An arginine, with its long arm and positively charged tip, stands out on one strand of this fungal acylphosphatase. Around it lie a tyrosine, a leucine, a histidine and a pair of aspartates, giving an antibody both greasy and polar surfaces to work with.

The target: MAKRIAFEVYGLVQGVCFRDFTQRRANSYGITGWCRNTAQGSVQGEAQGEEEPLGKLMKDISSGPSHARVDGVDKTDIELKEGETKFQVVR

The starting antibody Fv: VH: QVQLVQSGPEVKKPGTSMKISCKASGFTDSNFLIQWVRQARGQRLEWIGWIFMKRGRINYAQKFQERVTITRDMSTSTAYMELSSLRSEDTAVYYCAASFTFNGILAYWGQGTLVTVSS VL: DIQMTQSPSSLSASVGDRVTITCRASQSVNIFLNWYQQKPGRAPKLLIYAINNLQSGVPSRFSGSGSGTDFTLTISSLQPEDFATYYCQQYRHYPLTFGQGTKLEIK

Predicted structure:
Amino acid sequence: MAKRIAFEVYGLVQGVCFRDFTQRRANSYGITGWCRNTAQGSVQGEAQGEEEPLGKLMKDISSGPSHARVDGVDKTDIELKEGETKFQVVR
Amino acid sequence: QVQLVQSGPEVKKPGTSMKISCKASGFTDSNFLIQWVRQARGQRLEWIGWIFMKRGRINYAQKFQERVTITRDMSTSTAYMELSSLRSEDTAVYYCAASFTFNGILAYWGQGTLVTVSS
Amino acid sequence: DIQMTQSPSSLSASVGDRVTITCRASQSVNIFLNWYQQKPGRAPKLLIYAINNLQSGVPSRFSGSGSGTDFTLTISSLQPEDFATYYCQQYRHYPLTFGQGTKLEIK
């Protein structure tokens, strides 16, 4: 059964290819959604897919790419969205 | 204007505790950390730990983990740092510092609080 | 812990001189390196963050360079108000660590 989550990642997560890392992992798991950098220095986004693939994505996000330092991840269940076909980096 | 205002100086006896406040104003939301750093006379700055104001998550330097407690009160936008089992080598100026981003860039500093530990 | 070692520990220079201060990390800190200025009795003031980004309000005579383990703060033309102690600080790894400082005095 599909779920949708809102997430926000804190730490040294901008300027370290975090959004690209998230996009690649999400698309490889068949997860749709989006992520972006915030003005406060975090990465935020939404991810939708089956529970097991979402778990894999959230584990990947908690580790981050090699140059990142992840200090925390917030997530919240949100309502499903229709019509998404991919995970993309947005502005 | 972002501003950090700390509580006043303290004189403490060894074995007691001290607790310093740091009131933050001028931030647009709670997405920032208050970090604590101390400096003994003629010594380098030494990081103690931080608190994430939005969620209350904390991180302590291992050196202080057994003796330090960092808390916050969201209603007053104030962070607190308490150090227990004080020794003479804890005599230092204690600073709070913050930034707009969740990182280790200490762009905003309180005025410092001198804590003197003597018999 | 990442050791931050500054060189020199102190120096004397004249107004108008070009001054360089170096900072070496015991292991790579990538770009996560800041510089602070501290005058006696005052809190530190952020000068430069992430190697080479000048903090708002800091004069353009201050600049930073380096990467990985070796970093430099440069003052292109020293001014009387630049008397201070300068610290580097890494934020790649916990605990956050500072250099021992470089005291800059005018002749």

Every structure and binding effect here is a computational prediction, and nothing is measured. Binder residues carry H: for the heavy chain or L: for the light chain, while target residues have no prefix. Numbering runs sequentially along each chain. The starting design, which has no reliable modelled pose on the target, serves as the current lead.

Under the edit L:tyrosine 94 to isoleucine, in CDR-L3, predicted binding is worse. An aromatic ring and its hydroxyl give way to a branched hydrocarbon, but neither version docks convincingly, so no contact can be blamed.

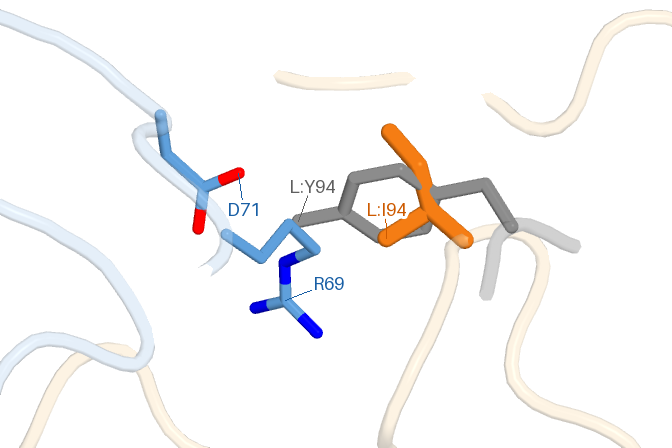
L:tyrosine 94 to isoleucine near Arg69 and Asp71, with the old side chain gray, the new one orange and target residues blue. Throughout, dashed lines are the polar contacts of just the one model drawn; some don't hold up in repeat predictions, and the text doesn't count them.

The H:phenylalanine 102 to arginine variant is predicted to be a worse binder than the current lead. It puts a flexible, charged side chain in place of a ring in CDR-H3, and the pose stays unresolved.

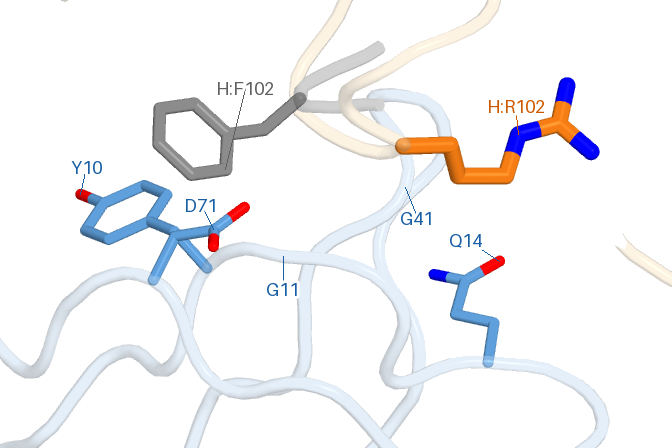
H:phenylalanine 102 to arginine, with the target's Tyr10, Gly11 and Asp71.

The H:tryptophan 50 to lysine variant looks like a weaker binder in the model. CDR-H2 gives up a broad aromatic face, with no dependable pose before or after to show what that costs.

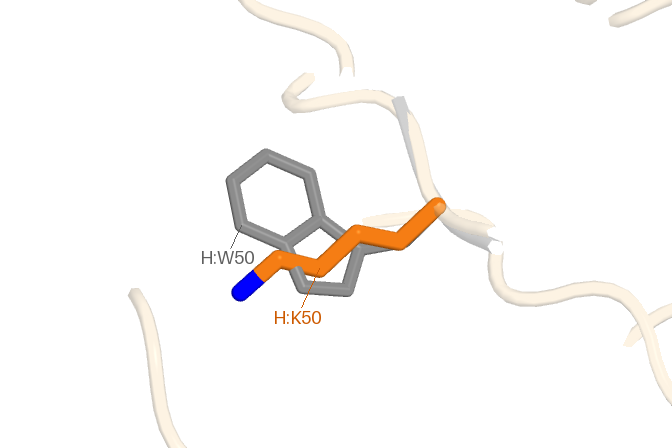
H:tryptophan 50 to lysine, with the old binder laid onto the new pose and no target residue close enough to draw.

With L:tyrosine 94 to lysine, the binder is expected to hold the target less firmly. Docking remains uncertain, but both a greasy and a charged replacement fall short, suggesting that the tyrosine offers something specific.

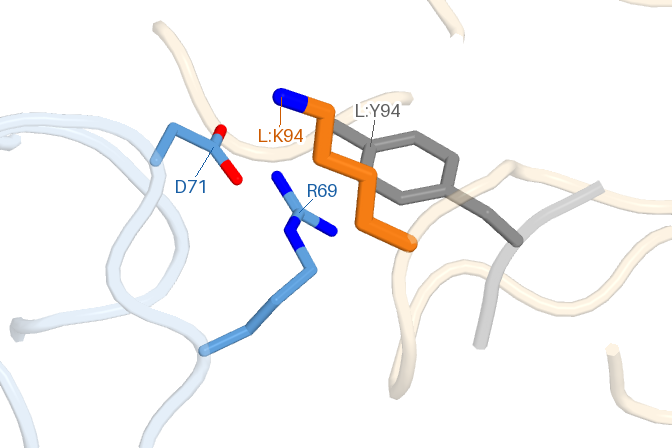
L:tyrosine 94 to lysine, with the target's Arg69 and Asp71.

Under H:arginine 57 to aspartate, H:phenylalanine 100 to threonine and L:phenylalanine 32 to glutamine together, computed binding is probably worse. A charge is reversed and two rings are removed. There is still no trustworthy pose, and the effects cannot be separated.

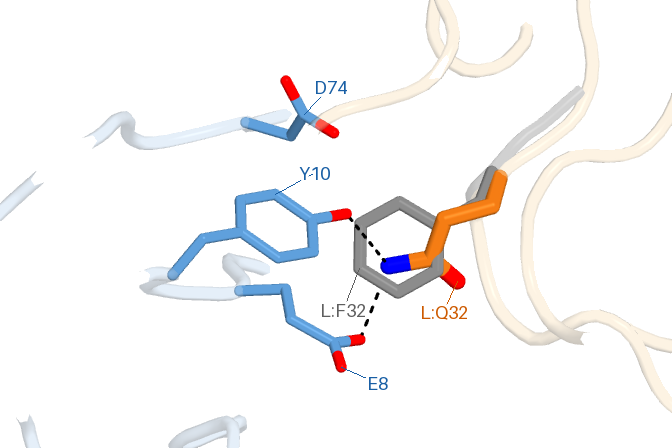
L:phenylalanine 32 to glutamine near Glu8, Tyr10 and Asp74, with the old binder laid onto the new pose.

The L:asparagine 30 to tyrosine variant is predicted to be a far better binder than the current lead, and takes its place. A credible pose appears, with the new CDR-L1 ring resting against the target's His67. Tyrosine reaches farther than asparagine and offers histidine a flat partner, which may be what anchors the complex.

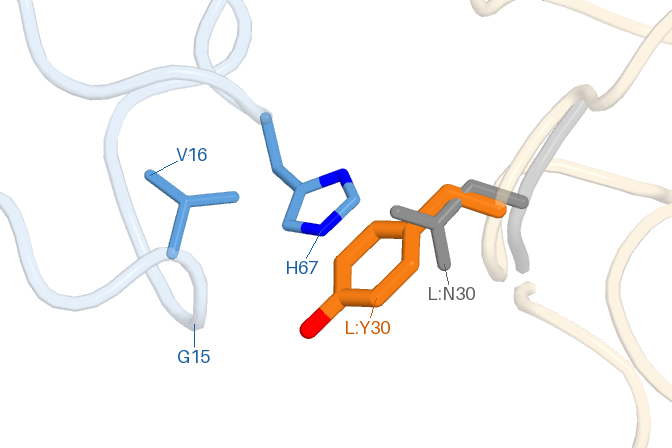
L:asparagine 30 to tyrosine, with the target's Gly15, Val16 and His67.

The H:leucine 33 to tyrosine variant looks like a better binder in the model and becomes the current lead. The CDR-H1 leucine makes no lasting contact, and the tyrosine only grazes Tyr10.

More happens nearby. H:Phe102 loses its packing against Tyr10 and Gly11, along with its backbone hydrogen bond to Arg69. H:Asn103 now bonds to Arg69 through its own backbone and also hydrogen-bonds to Asp71, while H:Arg57 settles against Gly72. The benefit probably comes from this rearrangement more than from the ring's own contact.

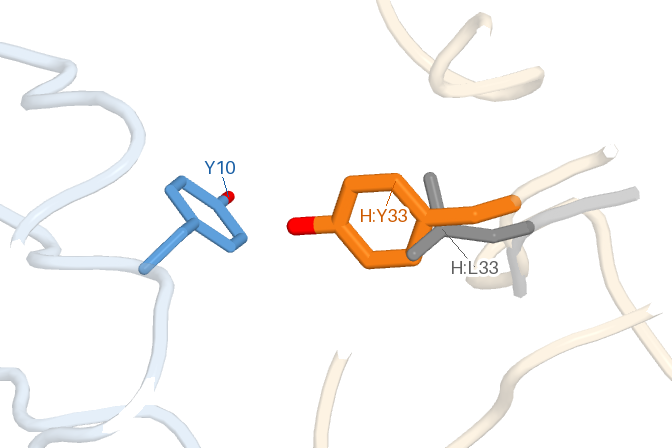
H:leucine 33 to tyrosine, with the target's Tyr10.

With H:tryptophan 50 to arginine, H:threonine 101 to glutamine and L:tyrosine 94 to aspartate, the binder is expected to hold the target far less firmly. The reliable pose disappears. In the current lead, H:Trp50 lies against Asp71, H:Thr101 touches Gln40, and L:Tyr94 both presses on and hydrogen-bonds to Arg69 and Asp71. Charged replacements may be poor substitutes for those fitted rings, though no single edit can be blamed.

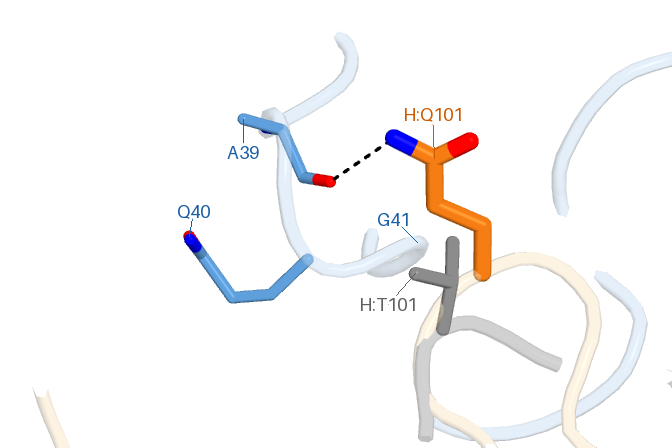
H:threonine 101 to glutamine, with the target's Ala39, Gln40 and Gly41.

Under L:phenylalanine 32 to tyrosine, predicted binding is better, and the edit is carried forward. This CDR-L1 ring keeps its contact with Leu12 and gains a hydrogen bond to the backbone of His67. The added hydroxyl is the likely reason, since it supplies a polar link without giving up any of the ring.

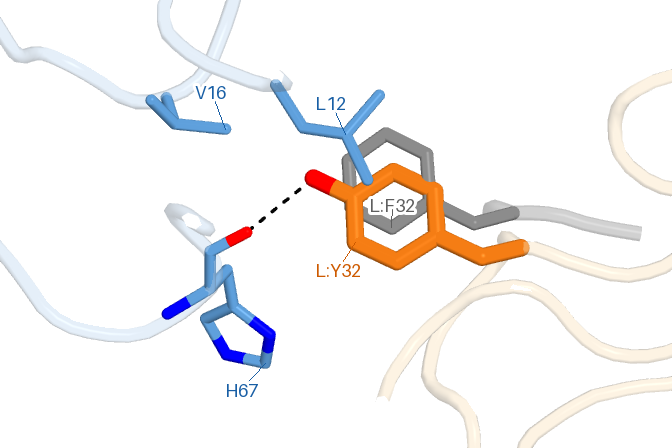
L:phenylalanine 32 to tyrosine, with the target's Leu12, Val16 and His67.

The H:arginine 57 to tryptophan variant is predicted to be a far worse binder than the current lead. The CDR-H2 arginine lies against Gly72 and forms a salt bridge with Asp74, whereas the variant has no dependable pose. Losing that charge pair may matter in these surroundings.

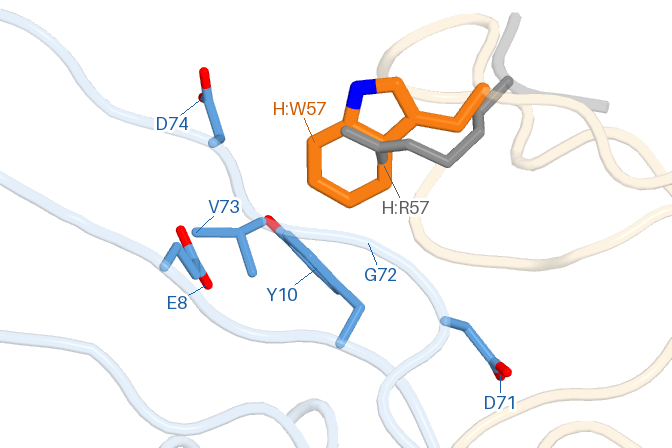
H:arginine 57 to tryptophan, with the target's Tyr10 and Asp71 through Asp74.

The variant combining H:arginine 57 to tryptophan, H:isoleucine 58 to threonine and H:asparagine 103 to serine looks like a much weaker binder in the model. Again the pose is lost. H:Ile58 has no persistent contact to give up, while H:Asn103 bonds to Arg69 and Asp71. Together, these companion edits fail to rescue the tryptophan.

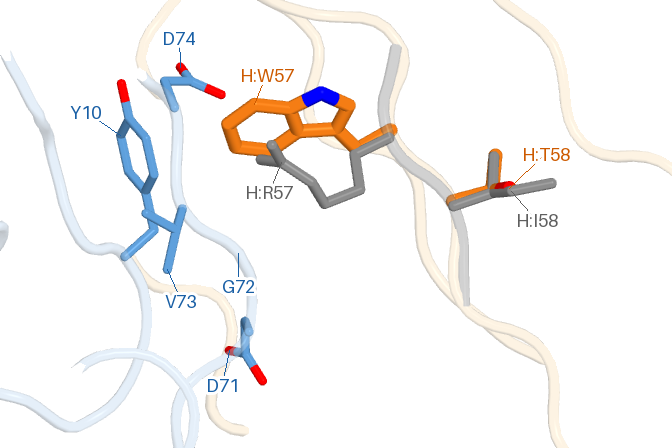
H:arginine 57 to tryptophan and H:isoleucine 58 to threonine near Tyr10 and Asp71 through Asp74, with the variant laid onto the earlier pose.

With H:asparagine 103 to serine alone, the binder is expected to hold the target less firmly. Serine keeps the backbone bond to Arg69 and the bond to Asp71, and even adds a hydrogen bond to Arg69. The contacts do not explain the decline, a reminder that an extra bond need not be a gain.

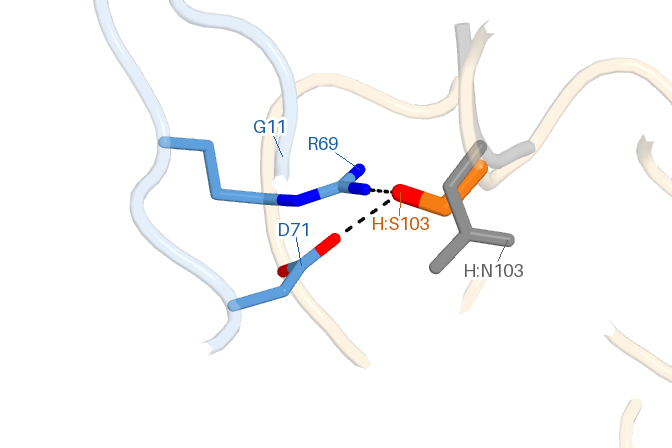
H:asparagine 103 to serine, with the target's Gly11, Arg69 and Asp71.

Under H:aspartate 29 to serine, H:arginine 55 to lysine and H:arginine 57 to tryptophan, computed binding is better, and all three pass into the current lead. H:Trp57 gives up the arginine's salt bridge but spreads across Tyr10, Gly72, Val73 and Asp74. H:Lys55 preserves its predecessor's salt bridge to Asp74 and also nestles against that residue. Neither side chain at H:29 makes sustained contact.

The same tryptophan fares very badly alone, so its value appears to depend on one or both companions. Perhaps the slimmer lysine leaves room for the ring, but no variant tests that separately.

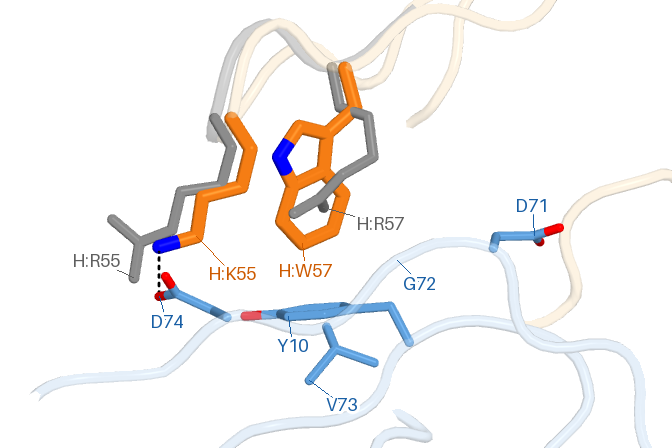
H:arginine 57 to tryptophan and H:arginine 55 to lysine, with the target's Tyr10 and Asp71 through Asp74.

The variant with H:tyrosine 33 to valine, H:phenylalanine 102 to aspartate and L:arginine 92 to isoleucine is predicted to be a far worse binder than the current lead. H:Val33 loses the tyrosine's light touch on Tyr10 and Gly11. H:Asp102 only skims Gly11, Leu12 and Arg69, where phenylalanine sits snugly against Leu12. L:Ile92 brushes Leu12 and Arg69 but lacks the arginine's hydrogen bonds to the backbone of Ser66 and Ala68.

L:Tyr94 gains packing against Asp71, evidently too little to compensate. A charge beside a leucine and a hydrocarbon beside backbone polar groups are both plausible culprits.

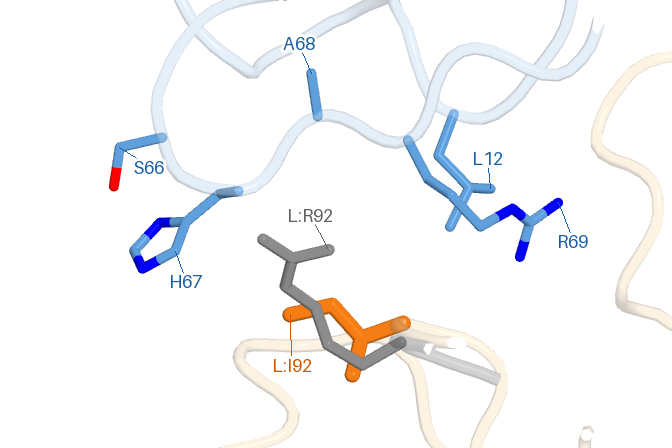
L:arginine 92 to isoleucine, with the target's Leu12 and Ser66 through Arg69.

The L:tyrosine 91 to phenylalanine variant looks like neither a better nor a worse binder in the model, so the current lead stays. Both CDR-L3 rings lean on Leu12, and the hydrogen bond to Arg69 comes from the binder's backbone. The hydroxyl therefore seems dispensable.

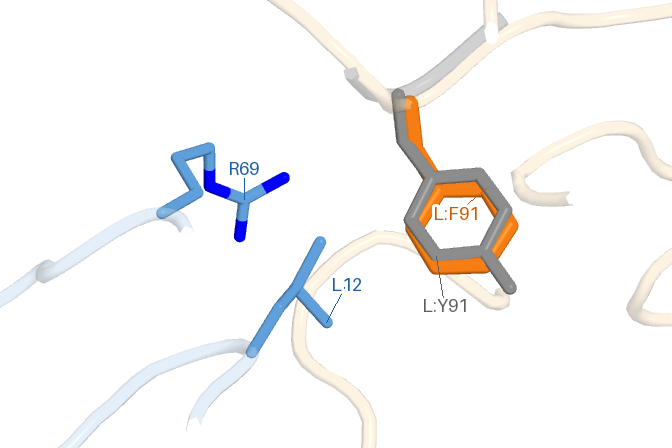
L:tyrosine 91 to phenylalanine, with the target's Leu12 and Arg69.

With L:tyrosine 91 to tryptophan, the binder is expected to hold the target less firmly. The Leu12 and Arg69 contacts survive, but neighbouring L:Arg92 loses its hydrogen bond to the backbone of Ala68. The larger ring may nudge the loop out of place.

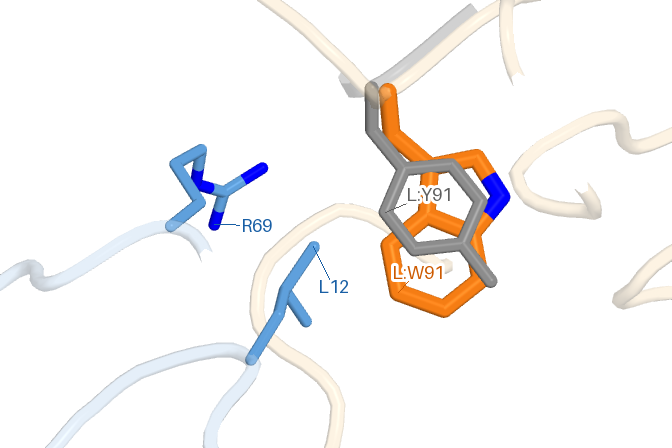
L:tyrosine 91 to tryptophan, with the target's Leu12 and Arg69.

Under H:asparagine 103 to tyrosine, predicted binding is far worse. The asparagine's bonds to Arg69 and Asp71 give way to a complex that cannot be placed reliably. With the smaller serine also falling short, this spot seems to suit asparagine's particular size and polarity.

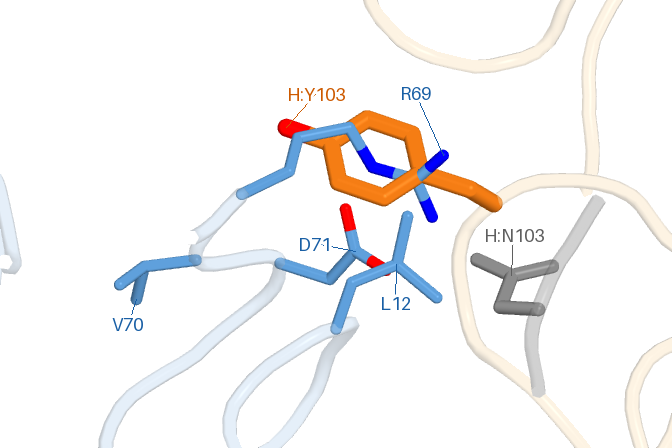
H:asparagine 103 to tyrosine near Leu12, Arg69 and Asp71, with the variant laid onto the earlier pose.

The best design overall carries the new L:Tyr30, L:Tyr32, H:Ser29, H:Tyr33, H:Lys55 and H:Trp57. It is predicted to bind far better than the start, with a confidently modelled interface.

Its sequence: VH: QVQLVQSGPEVKKPGTSMKISCKASGFTSSNFYIQWVRQARGQRLEWIGWIFMKKGWINYAQKFQERVTITRDMSTSTAYMELSSLRSEDTAVYYCAASFTFNGILAYWGQGTLVTVSS VL: DIQMTQSPSSLSASVGDRVTITCRASQSVYIYLNWYQQKPGRAPKLLIYAINNLQSGVPSRFSGSGSGTDFTLTISSLQPEDFATYYCQQYRHYPLTFGQGTKLEIK

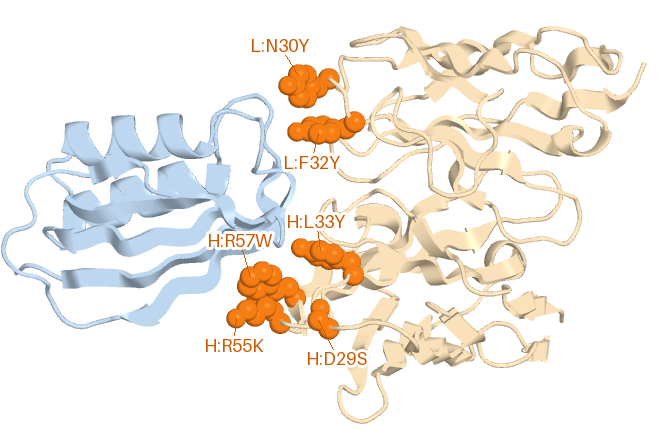
The final complex, with the target pale blue, the binder pale orange and side chains that differ from the start as orange spheres.

For this target, the predictions favor aromatic rings around a polar centre. His67 suits tyrosines at L:30 and L:32, one for packing and one for a bond to its backbone. Leu12 is covered by L:Tyr32, H:Phe102 and either tyrosine or phenylalanine at L:91. At the centre, Arg69 and Asp71 take hydrogen bonds from H:Asn103 and L:Tyr94, with H:Trp50 against Asp71, while L:Arg92 bonds to the backbone of Ser66 and Ala68. Toward the other end, H:Phe52 and H:Trp57 cover Tyr10, and H:Lys55 pairs with Asp74.

The predictions disfavor tryptophan at L:91, serine or tyrosine at H:103, and swapping the interface rings for charged side chains. They support H:Trp57 only in the company of H:Lys55 and H:Ser29, so those edits are best kept together.